Student: The target is a putative pre-16S rRNA nuclease from Gammaproteobacteria. Its site is a mostly helical surface, with hydrophobic side chains bordered by polar and charged ones.

The target sequence: MIVIGLDFGLKHLGVSVGDTHSCVANPVGSIYSKSNNFFVKLDAIIRQWCPALIVIGMPLNADGTKQPLSGLVTQFGNQCKERYNLNIEYVDERWTTVEAKAQLFAEGGVKKLDKSLIDAASAQIILQQWFDINSRKS

The starting 76-residue minibinder: SEEYAVIKSLEDFLGFLRYLLKEVFARFGGVSDREIDEVLKPVRRRFAGQEPIRAPESEMYMILGNLVQAIRRRRQ

Modelled complex:
Amino acid sequence: MIVIGLDFGLKHLGVSVGDTHSCVANPVGSIYSKSNNFFVKLDAIIRQWCPALIVIGMPLNADGTKQPLSGLVTQFGNQCKERYNLNIEYVDERWTTVEAKAQLFAEGGVKKLDKSLIDAASAQIILQQWFDINSRKS
Amino acid sequence: SEEYAVIKSLEDFLGFLRYLLKEVFARFGGVSDREIDEVLKPVRRRFAGQEPIRAPESEMYMILGNLVQAIRRRRQ
Repeated sequence: MIVIGLDFGLKHLGVSVGDTHSCVANPVGSIYSKSNNFFVKLDAIIRQWCPALIVIGMPLNADGTKQPLSGLVTQFGNQCKERYNLNIEYVDERWTTVEAKAQLFAEGGVKKLDKSLIDAASAQIILQQWFDINSRKS
Repeated sequence: SEEYAVIKSLEDFLGFLRYLLKEVFARFGGVSDREIDEVLKPVRRRFAGQEPIRAPESEMYMILGNLVQAIRRRRQ
């Protein structure tokens, strides 16, 4: 089945795609929205790929407590569930093989192409982590 | 209206890929120059003699995605 992986941010949504048969995630792109409304462009991606599942990265503090962004991620996931009638799963970033560091980057200076590539590859890592966890369970 | 990356030299192209990998992995525990050097070897071989390098946006996603997977595989 096709799975879409998402890296949610306030102005950018990183997008990746994978298939549970191959368990390989690939970067697709990034959606920009100044208003944090990604659904116009995300609708098109959902129509194109027809996924059975959406996976979203969940940013948590090292101790498992929520960050301010965590609540917005959950809210976005609930909107996706209602809009697309798809199951939503979250990848707890504390389960990655790589320790997550703070997103302290200064705004501006990242070119459009650079940002799109970085966002898509981040969504790829999120989806690949989901595949790695779930292939061990099978 | 697909954009292209047009990079004058192979060393600039590899430097750009190194920059991208560092940015991607910054929130996922980082990535060392040694790890990057290892996964860039096949890219160096593939693009040798093809300067200037012209890569459409879709090819840049594929190249970066393959490098990300190569780093993750080497860590396992």

Tutor: All structures and outcomes here are computed predictions, untested by experiment. Each round is compared with the parent sequence, the best design so far.

Student: With the binder's tyrosine 19 to phenylalanine and glutamate 23 to arginine, is it a weaker or stronger partner?

Tutor: Far weaker, the prediction says. In the binder's first helix, Tyr19 grazes target Val110 and Asp114, while Glu23 rests against target Phe105 and Ile118. The variant has no reliable placement, and the lost hydroxyl cannot be separated from the reversed charge.

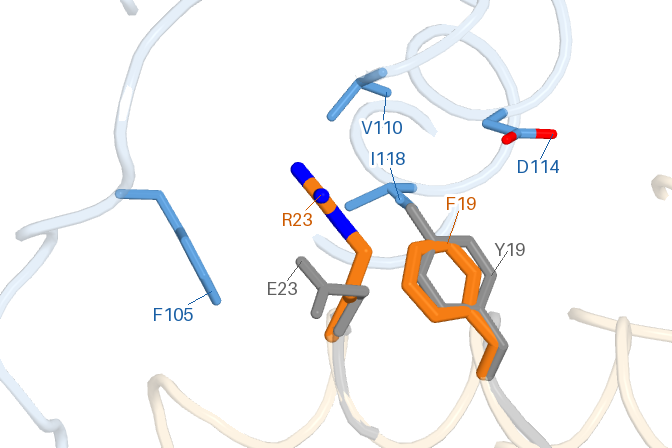
Tyrosine 19 to phenylalanine and glutamate 23 to arginine, overlaid on the parent pose, with old side chains gray, new ones orange, and target Phe105, Val110, Asp114 and Ile118 blue. These views use one predicted model apiece and draw its polar contacts as dashes; a bond that most other predictions lack is treated as absent in the text.

Student: What is the impact of glycine 65 to serine?

Tutor: Predicted binding strength drops sharply. The backbone of Gly65, in the binder's third helix, hydrogen-bonds to target Gln124. With serine no convincing complex forms, perhaps because this close approach leaves no room for a side chain.

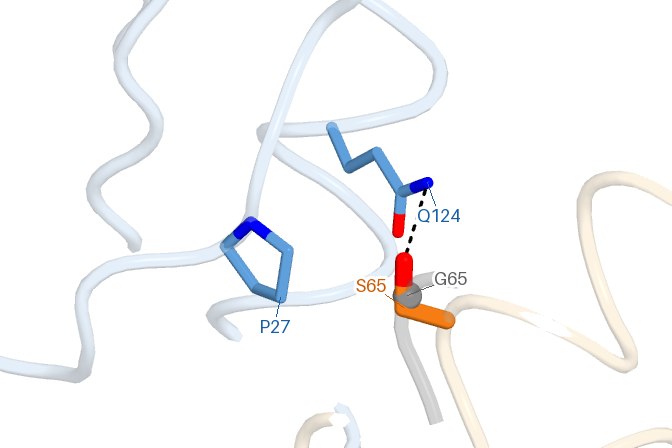
Glycine 65 to serine, near target Pro27 and Gln124.

Student: What is the effect of tyrosine 61 to proline?

Tutor: Negative, as modelled. Binder Tyr61 lies across target Pro27, Gly29, Ser116, Leu117 and Ala120. Proline leaves the docking uncertain; it removes that broad ring and, lacking a backbone NH, may distort the third helix.

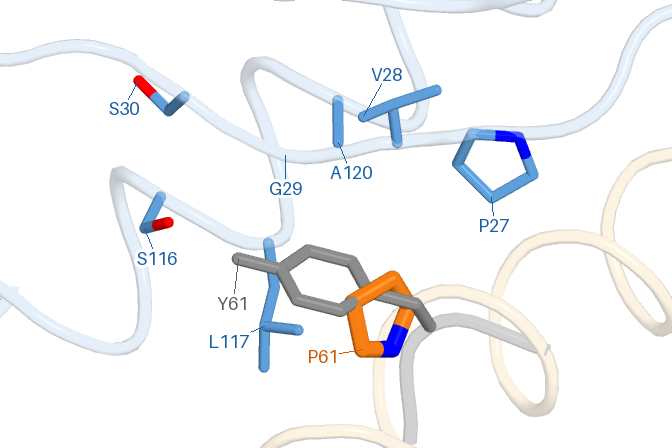
Tyrosine 61 to proline, near target Pro27, Gly29, Ser116, Leu117 and Ala120.

Student: I need a binder at least as good as the parent sequence. Does arginine 72 to aspartate clear that bar?

Tutor: Yes, it is predicted to roughly match it. Arg72, late in the binder's third helix, contacts target Gln128 and forms a salt bridge with Asp132. Aspartate only brushes Gln128, and binder Gln69 loses its hold on that residue, so these contacts seem dispensable.

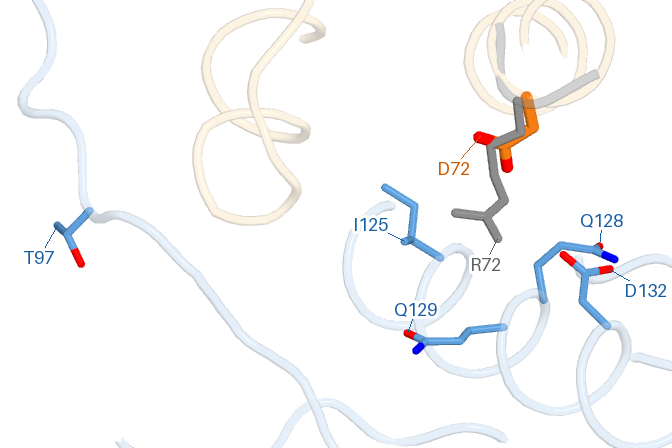
Arginine 72 to aspartate, near target Gln128 and Asp132.

Student: Which way does binding move with arginine 72 to alanine?

Tutor: No real change is predicted. Alanine makes no lasting contact, and binder Gln69 loses its hydrogen bonds to target Ala25 and Gln128. Exposed polar pairs compete with water, which may explain their small contribution.

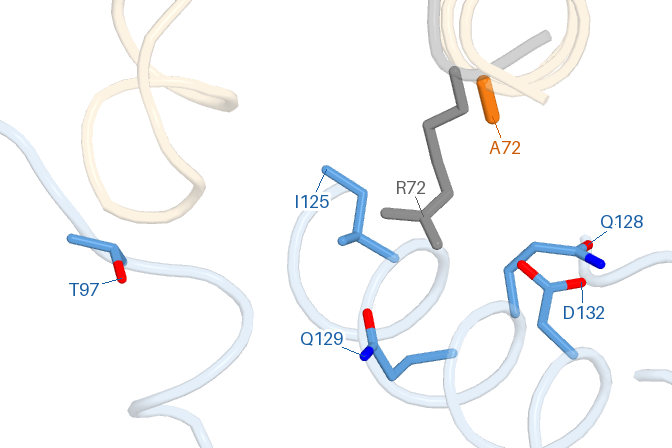
Arginine 72 to alanine, near target Gln128 and Asp132.

Student: Up, down or flat after tyrosine 61 to leucine?

Tutor: Up, in the prediction, and Leu61 enters the parent sequence. Of tyrosine's target partners it keeps only Pro27 and Leu117, but binder Val24 now reaches target Ile125, and binder Glu57 hydrogen-bonds to target Ser116. A smaller, helix-friendly hydrophobe may let the binder settle better.

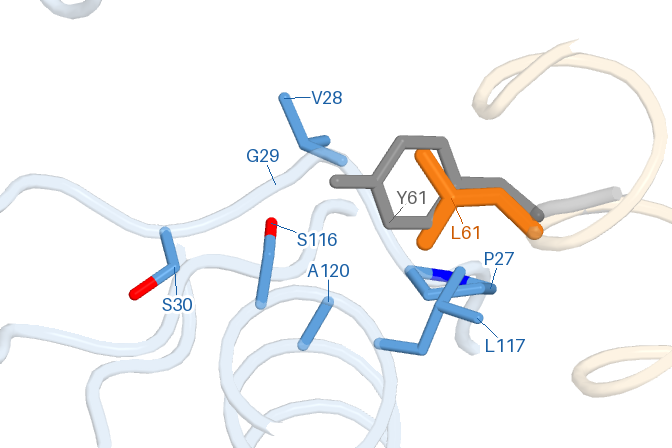
Tyrosine 61 to leucine, near target Pro27, Ser116 and Leu117.

Student: Does valine 31 to phenylalanine make a weaker or stronger partner?

Tutor: Much weaker, as computed. Val31 sits in a binder loop without steady target contact, yet the variant cannot be placed reliably. The contacts do not explain this.

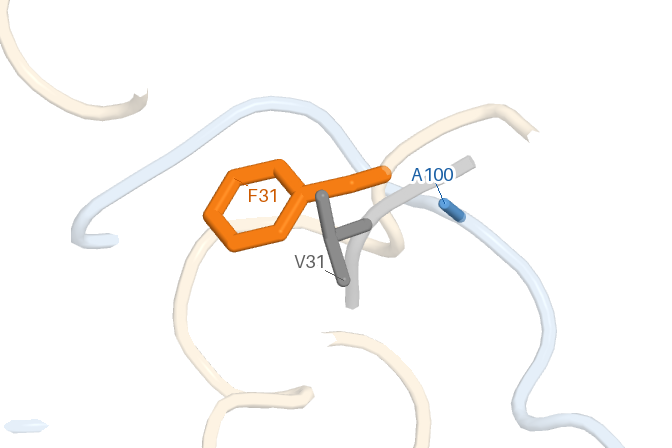
Valine 31 to phenylalanine, overlaid on the parent pose near target Ala100.

Student: What is the impact of glutamate 23 to methionine with valine 68 to leucine?

Tutor: Predicted binding strength increases, and both mutations are carried forward. Met23 keeps glutamate's contact with target Ile118 and adds Ala100. Leu68, in the third helix, adds target Ala121 to Gln124 and Ile125. Binder Leu61 gains target Val28, while binder Gly65 loses its hydrogen bond. This round alone cannot divide the credit.

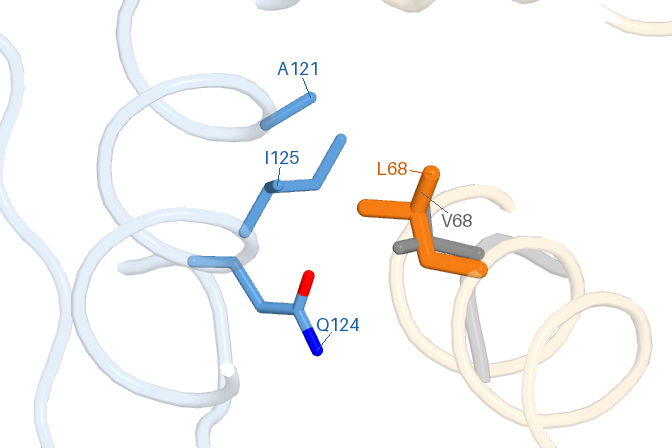
Valine 68 to leucine, near target Ala121, Gln124 and Ile125.

Student: Briefly, what is the effect of the binder's valine 24 to asparagine?

Tutor: Strongly negative, as modelled. Valine nestles against target Ile118 and Ala121, whereas asparagine only skims Gln124 and Ile125. The binder shifts, and its Met23, Phe25 and Phe28 each lose a contact. A polar amide probably suits this hydrophobic patch poorly.

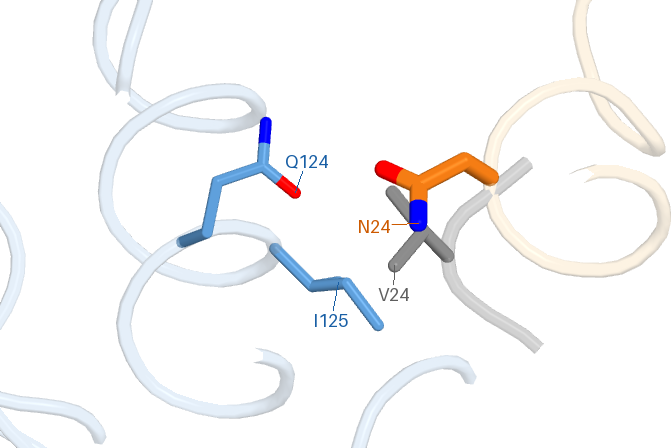
Valine 24 to asparagine, with the old binder overlaid on the new pose near target Gln124 and Ile125.

Student: Does methionine 23 to arginine with arginine 72 to leucine at least match the parent sequence?

Tutor: No, it is predicted to fall short. Arg23 keeps target Ile118 but loses Ala100; Leu72 keeps target Gln128 but loses the salt bridge. Since position 72 tolerates other changes, a positive charge at 23 is the likelier cause, though neither mutation is isolated here.

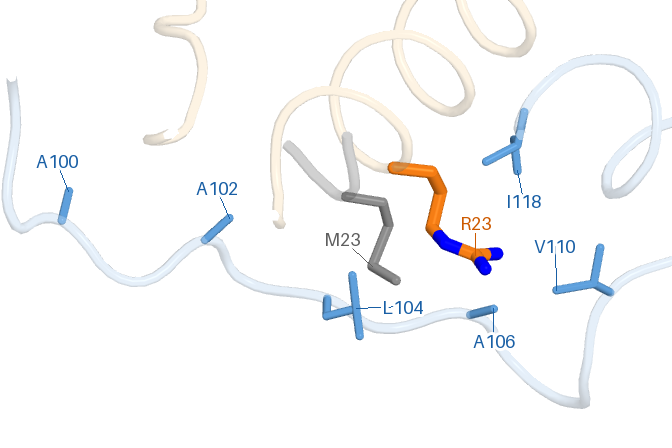
Methionine 23 to arginine, near target Ala100, Ala106, Val110 and Ile118.

Student: Which direction for leucine 64 to tyrosine?

Tutor: Steeply downward, in the prediction. Leu64, in the binder's third helix, sits against target Leu117 and Ala121. Tyrosine adds target Pro27 and a hydrogen bond to Gln124, but in a different binding arrangement. The ring is probably too bulky for the original fit, so more contacts need not mean a better design.

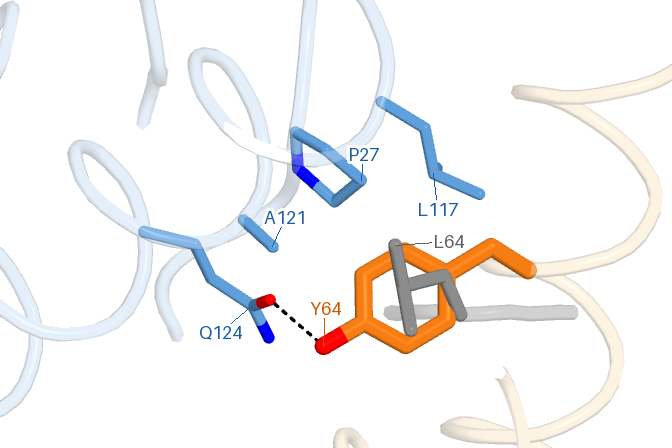
Leucine 64 to tyrosine, near target Pro27, Leu117, Ala121 and Gln124.

Student: Up, down or flat after isoleucine 53 to valine?

Tutor: About flat, as computed, so Ile53 stays. Neither side chain engages the target steadily from the binder's second strand, and both are beta-branched residues suited to strands.

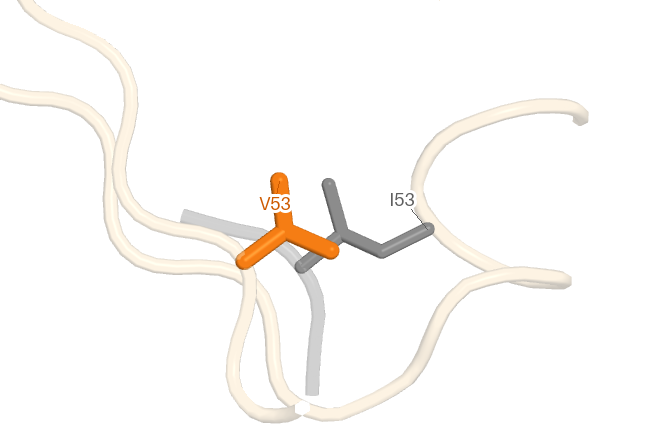
Isoleucine 53 to valine, with no target residue close enough to draw.

Student: Is the phenylalanine 25 to isoleucine variant weaker or stronger?

Tutor: Far weaker, the prediction suggests. Phe25, in the binder's first helix, meets target Ile125, while isoleucine finds no stable partner. The binder slides, and its Leu20, Met23 and Val24 all leave target Ile118. Hydrophobicity alone seems insufficient without the ring's reach or shape.

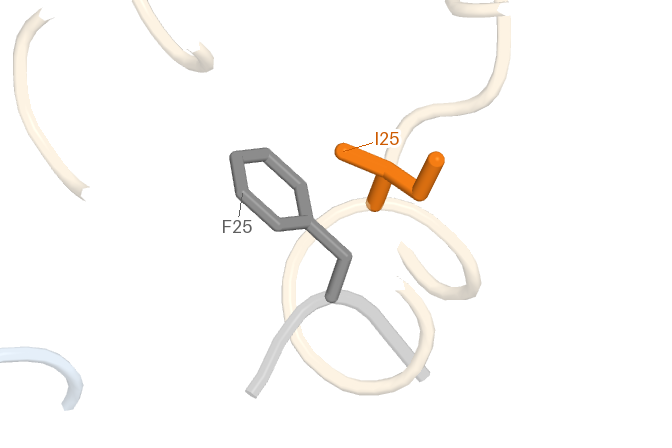
Phenylalanine 25 to isoleucine, with the old binder overlaid on the new pose and no target residue close enough to draw.

Student: What is the impact of changing leucine 68 back to valine?

Tutor: Predicted binding strength increases, and Val68 returns to the parent sequence. It gives up target Ala121 but keeps Gln124 and Ile125, and binder Gly65 regains its hydrogen bond, perhaps because valine allows a closer approach. The earlier paired gain therefore appears to come from Met23.

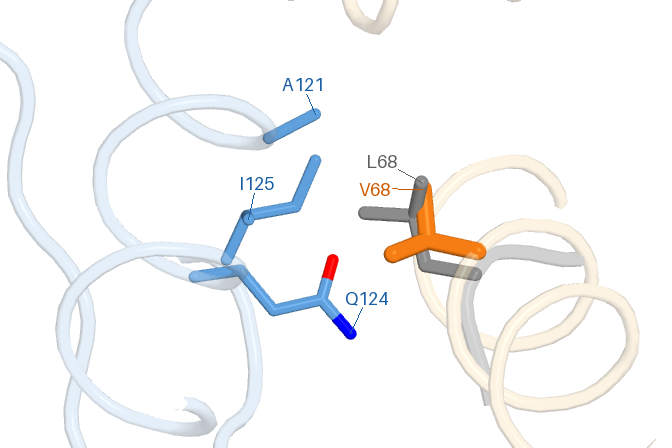
Leucine 68 to valine, near target Ala121, Gln124 and Ile125.

Student: What is the effect of phenylalanine 25 to leucine with leucine 61 to valine?

Tutor: Very negative, as modelled. In the parent sequence, Phe25 touches target Ile125, and Leu61 touches target Pro27 and Leu117. With both shortened, no dependable docking emerges, and either mutation could be responsible.

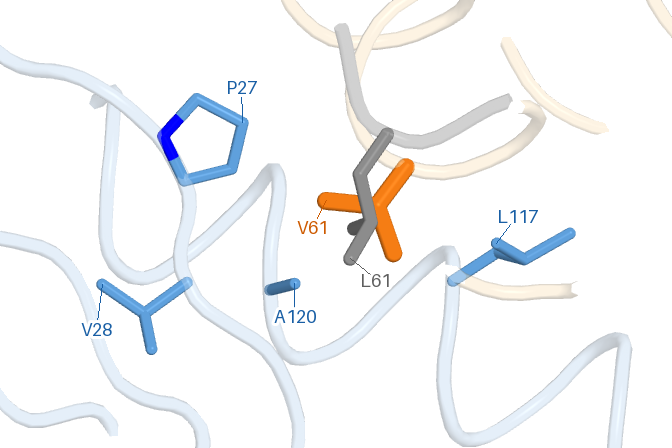
Leucine 61 to valine, near target Pro27, Val28, Leu117 and Ala120.

Student: Does arginine 72 to threonine hold its own against the parent sequence?

Tutor: Yes, it is expected to be about equal, and Arg72 stays. Threonine only grazes target Gln128 and Asp132. The salt bridge and binder Gln69's hydrogen bond to Gln128 go, while binder Gln76 gains one to Asp132. This polar edge again looks adaptable.

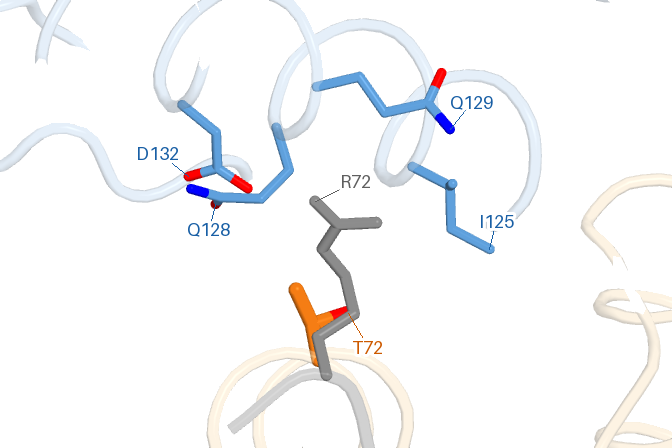
Arginine 72 to threonine, near target Gln128 and Asp132.

Student: Which way does binding go with glycine 65 to lysine?

Tutor: Far downward, by prediction. Glycine's backbone bonds to target Gln124, whereas the lysine variant finds no trustworthy position. Small, neutral serine also fares badly, which suggests crowding more than charge.

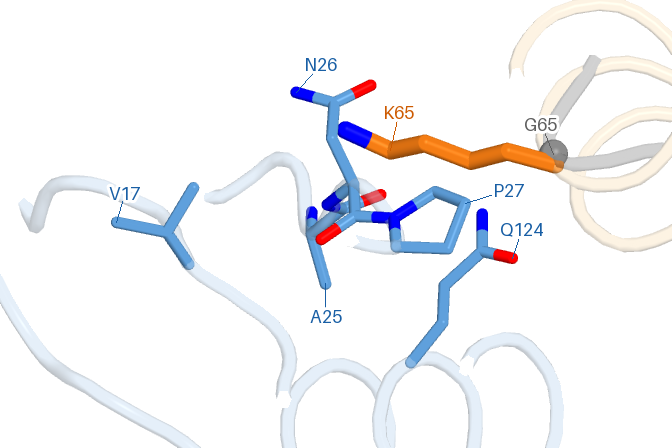
Glycine 65 to lysine, overlaid on the parent pose near target Ala25, Pro27 and Gln124.

Student: Up, down or flat after methionine 23 to phenylalanine?

Tutor: Up, as computed, and Phe23 joins the parent sequence. Methionine at this stage contacts target Ala106 and Ile118; phenylalanine keeps both and adds Val110. The broad, rigid ring plausibly covers this hydrophobic patch more fully.

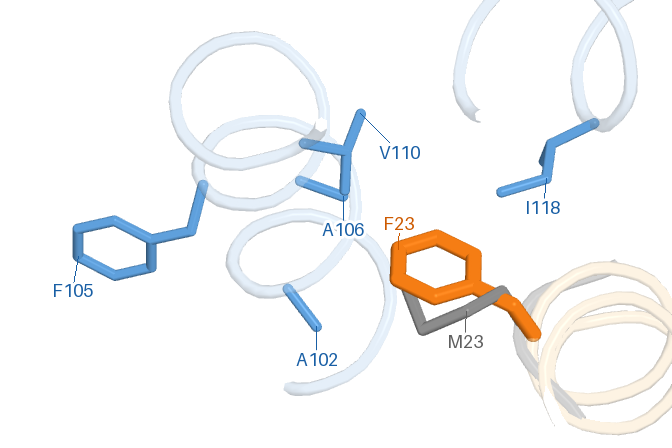
Methionine 23 to phenylalanine, near target Ala106, Val110 and Ile118.

Student: Does phenylalanine 23 to arginine give a weaker or stronger partner?

Tutor: Much weaker, in the prediction. The ring's fit against target Ala106, Val110 and Ile118 gives way to an uncertain complex. A charged group is probably costly on that nonpolar surface, consistent with both paired rounds containing Arg23.

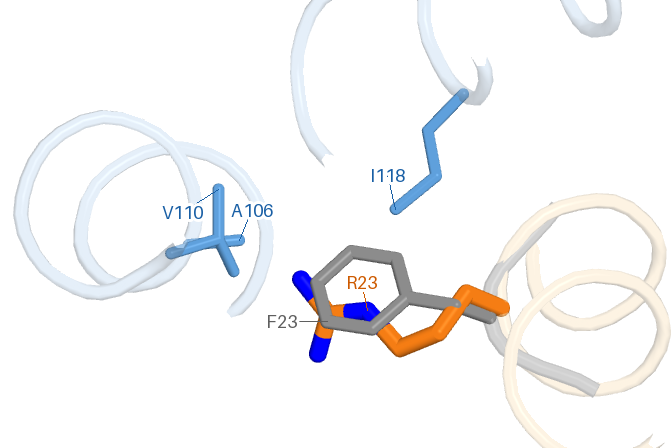
Phenylalanine 23 to arginine, overlaid on the parent pose near target Ala106, Val110 and Ile118.

Student: Which design is best overall?

Tutor: The one carrying glutamate 23 to phenylalanine and tyrosine 61 to leucine, predicted to bind far better than the start, in a confidently modelled complex.

Its sequence: SEEYAVIKSLEDFLGFLRYLLKFVFARFGGVSDREIDEVLKPVRRRFAGQEPIRAPESEMLMILGNLVQAIRRRRQ

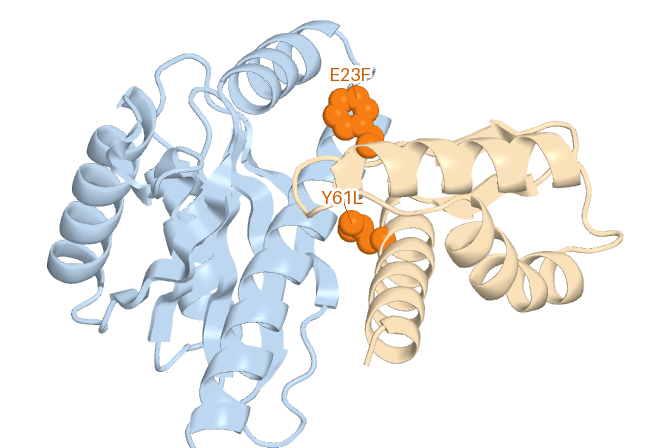
The final complex, with the target pale blue, the binder pale orange, and the changed side chains, Phe23 and Leu61, as orange spheres.

Student: So what does this target want from a binder?

Tutor: The predictions favor two helices presenting well-sized hydrophobic side chains to target Leu117, Ile118, Ala121 and Ile125. On the binder's first helix, that means a large nonpolar residue at 23, preferably phenylalanine, with valine at 24 and phenylalanine at 25. On the third, it means leucine at 61 and 64, glycine at 65, and valine over leucine at 68.

Binder Phe16, Leu20, Phe28 and Met60 also line the modelled interface, and binder Arg27 forms salt bridges with target Asp7 and Glu93, but no round tests them. Binder position 72 accepts varied chemistry, and 53 tolerates valine.

The predictions argue against arginine at 23, asparagine at 24, isoleucine at 25, proline at 61, aromatic bulk at 31 or 64, and adding a side chain at 65.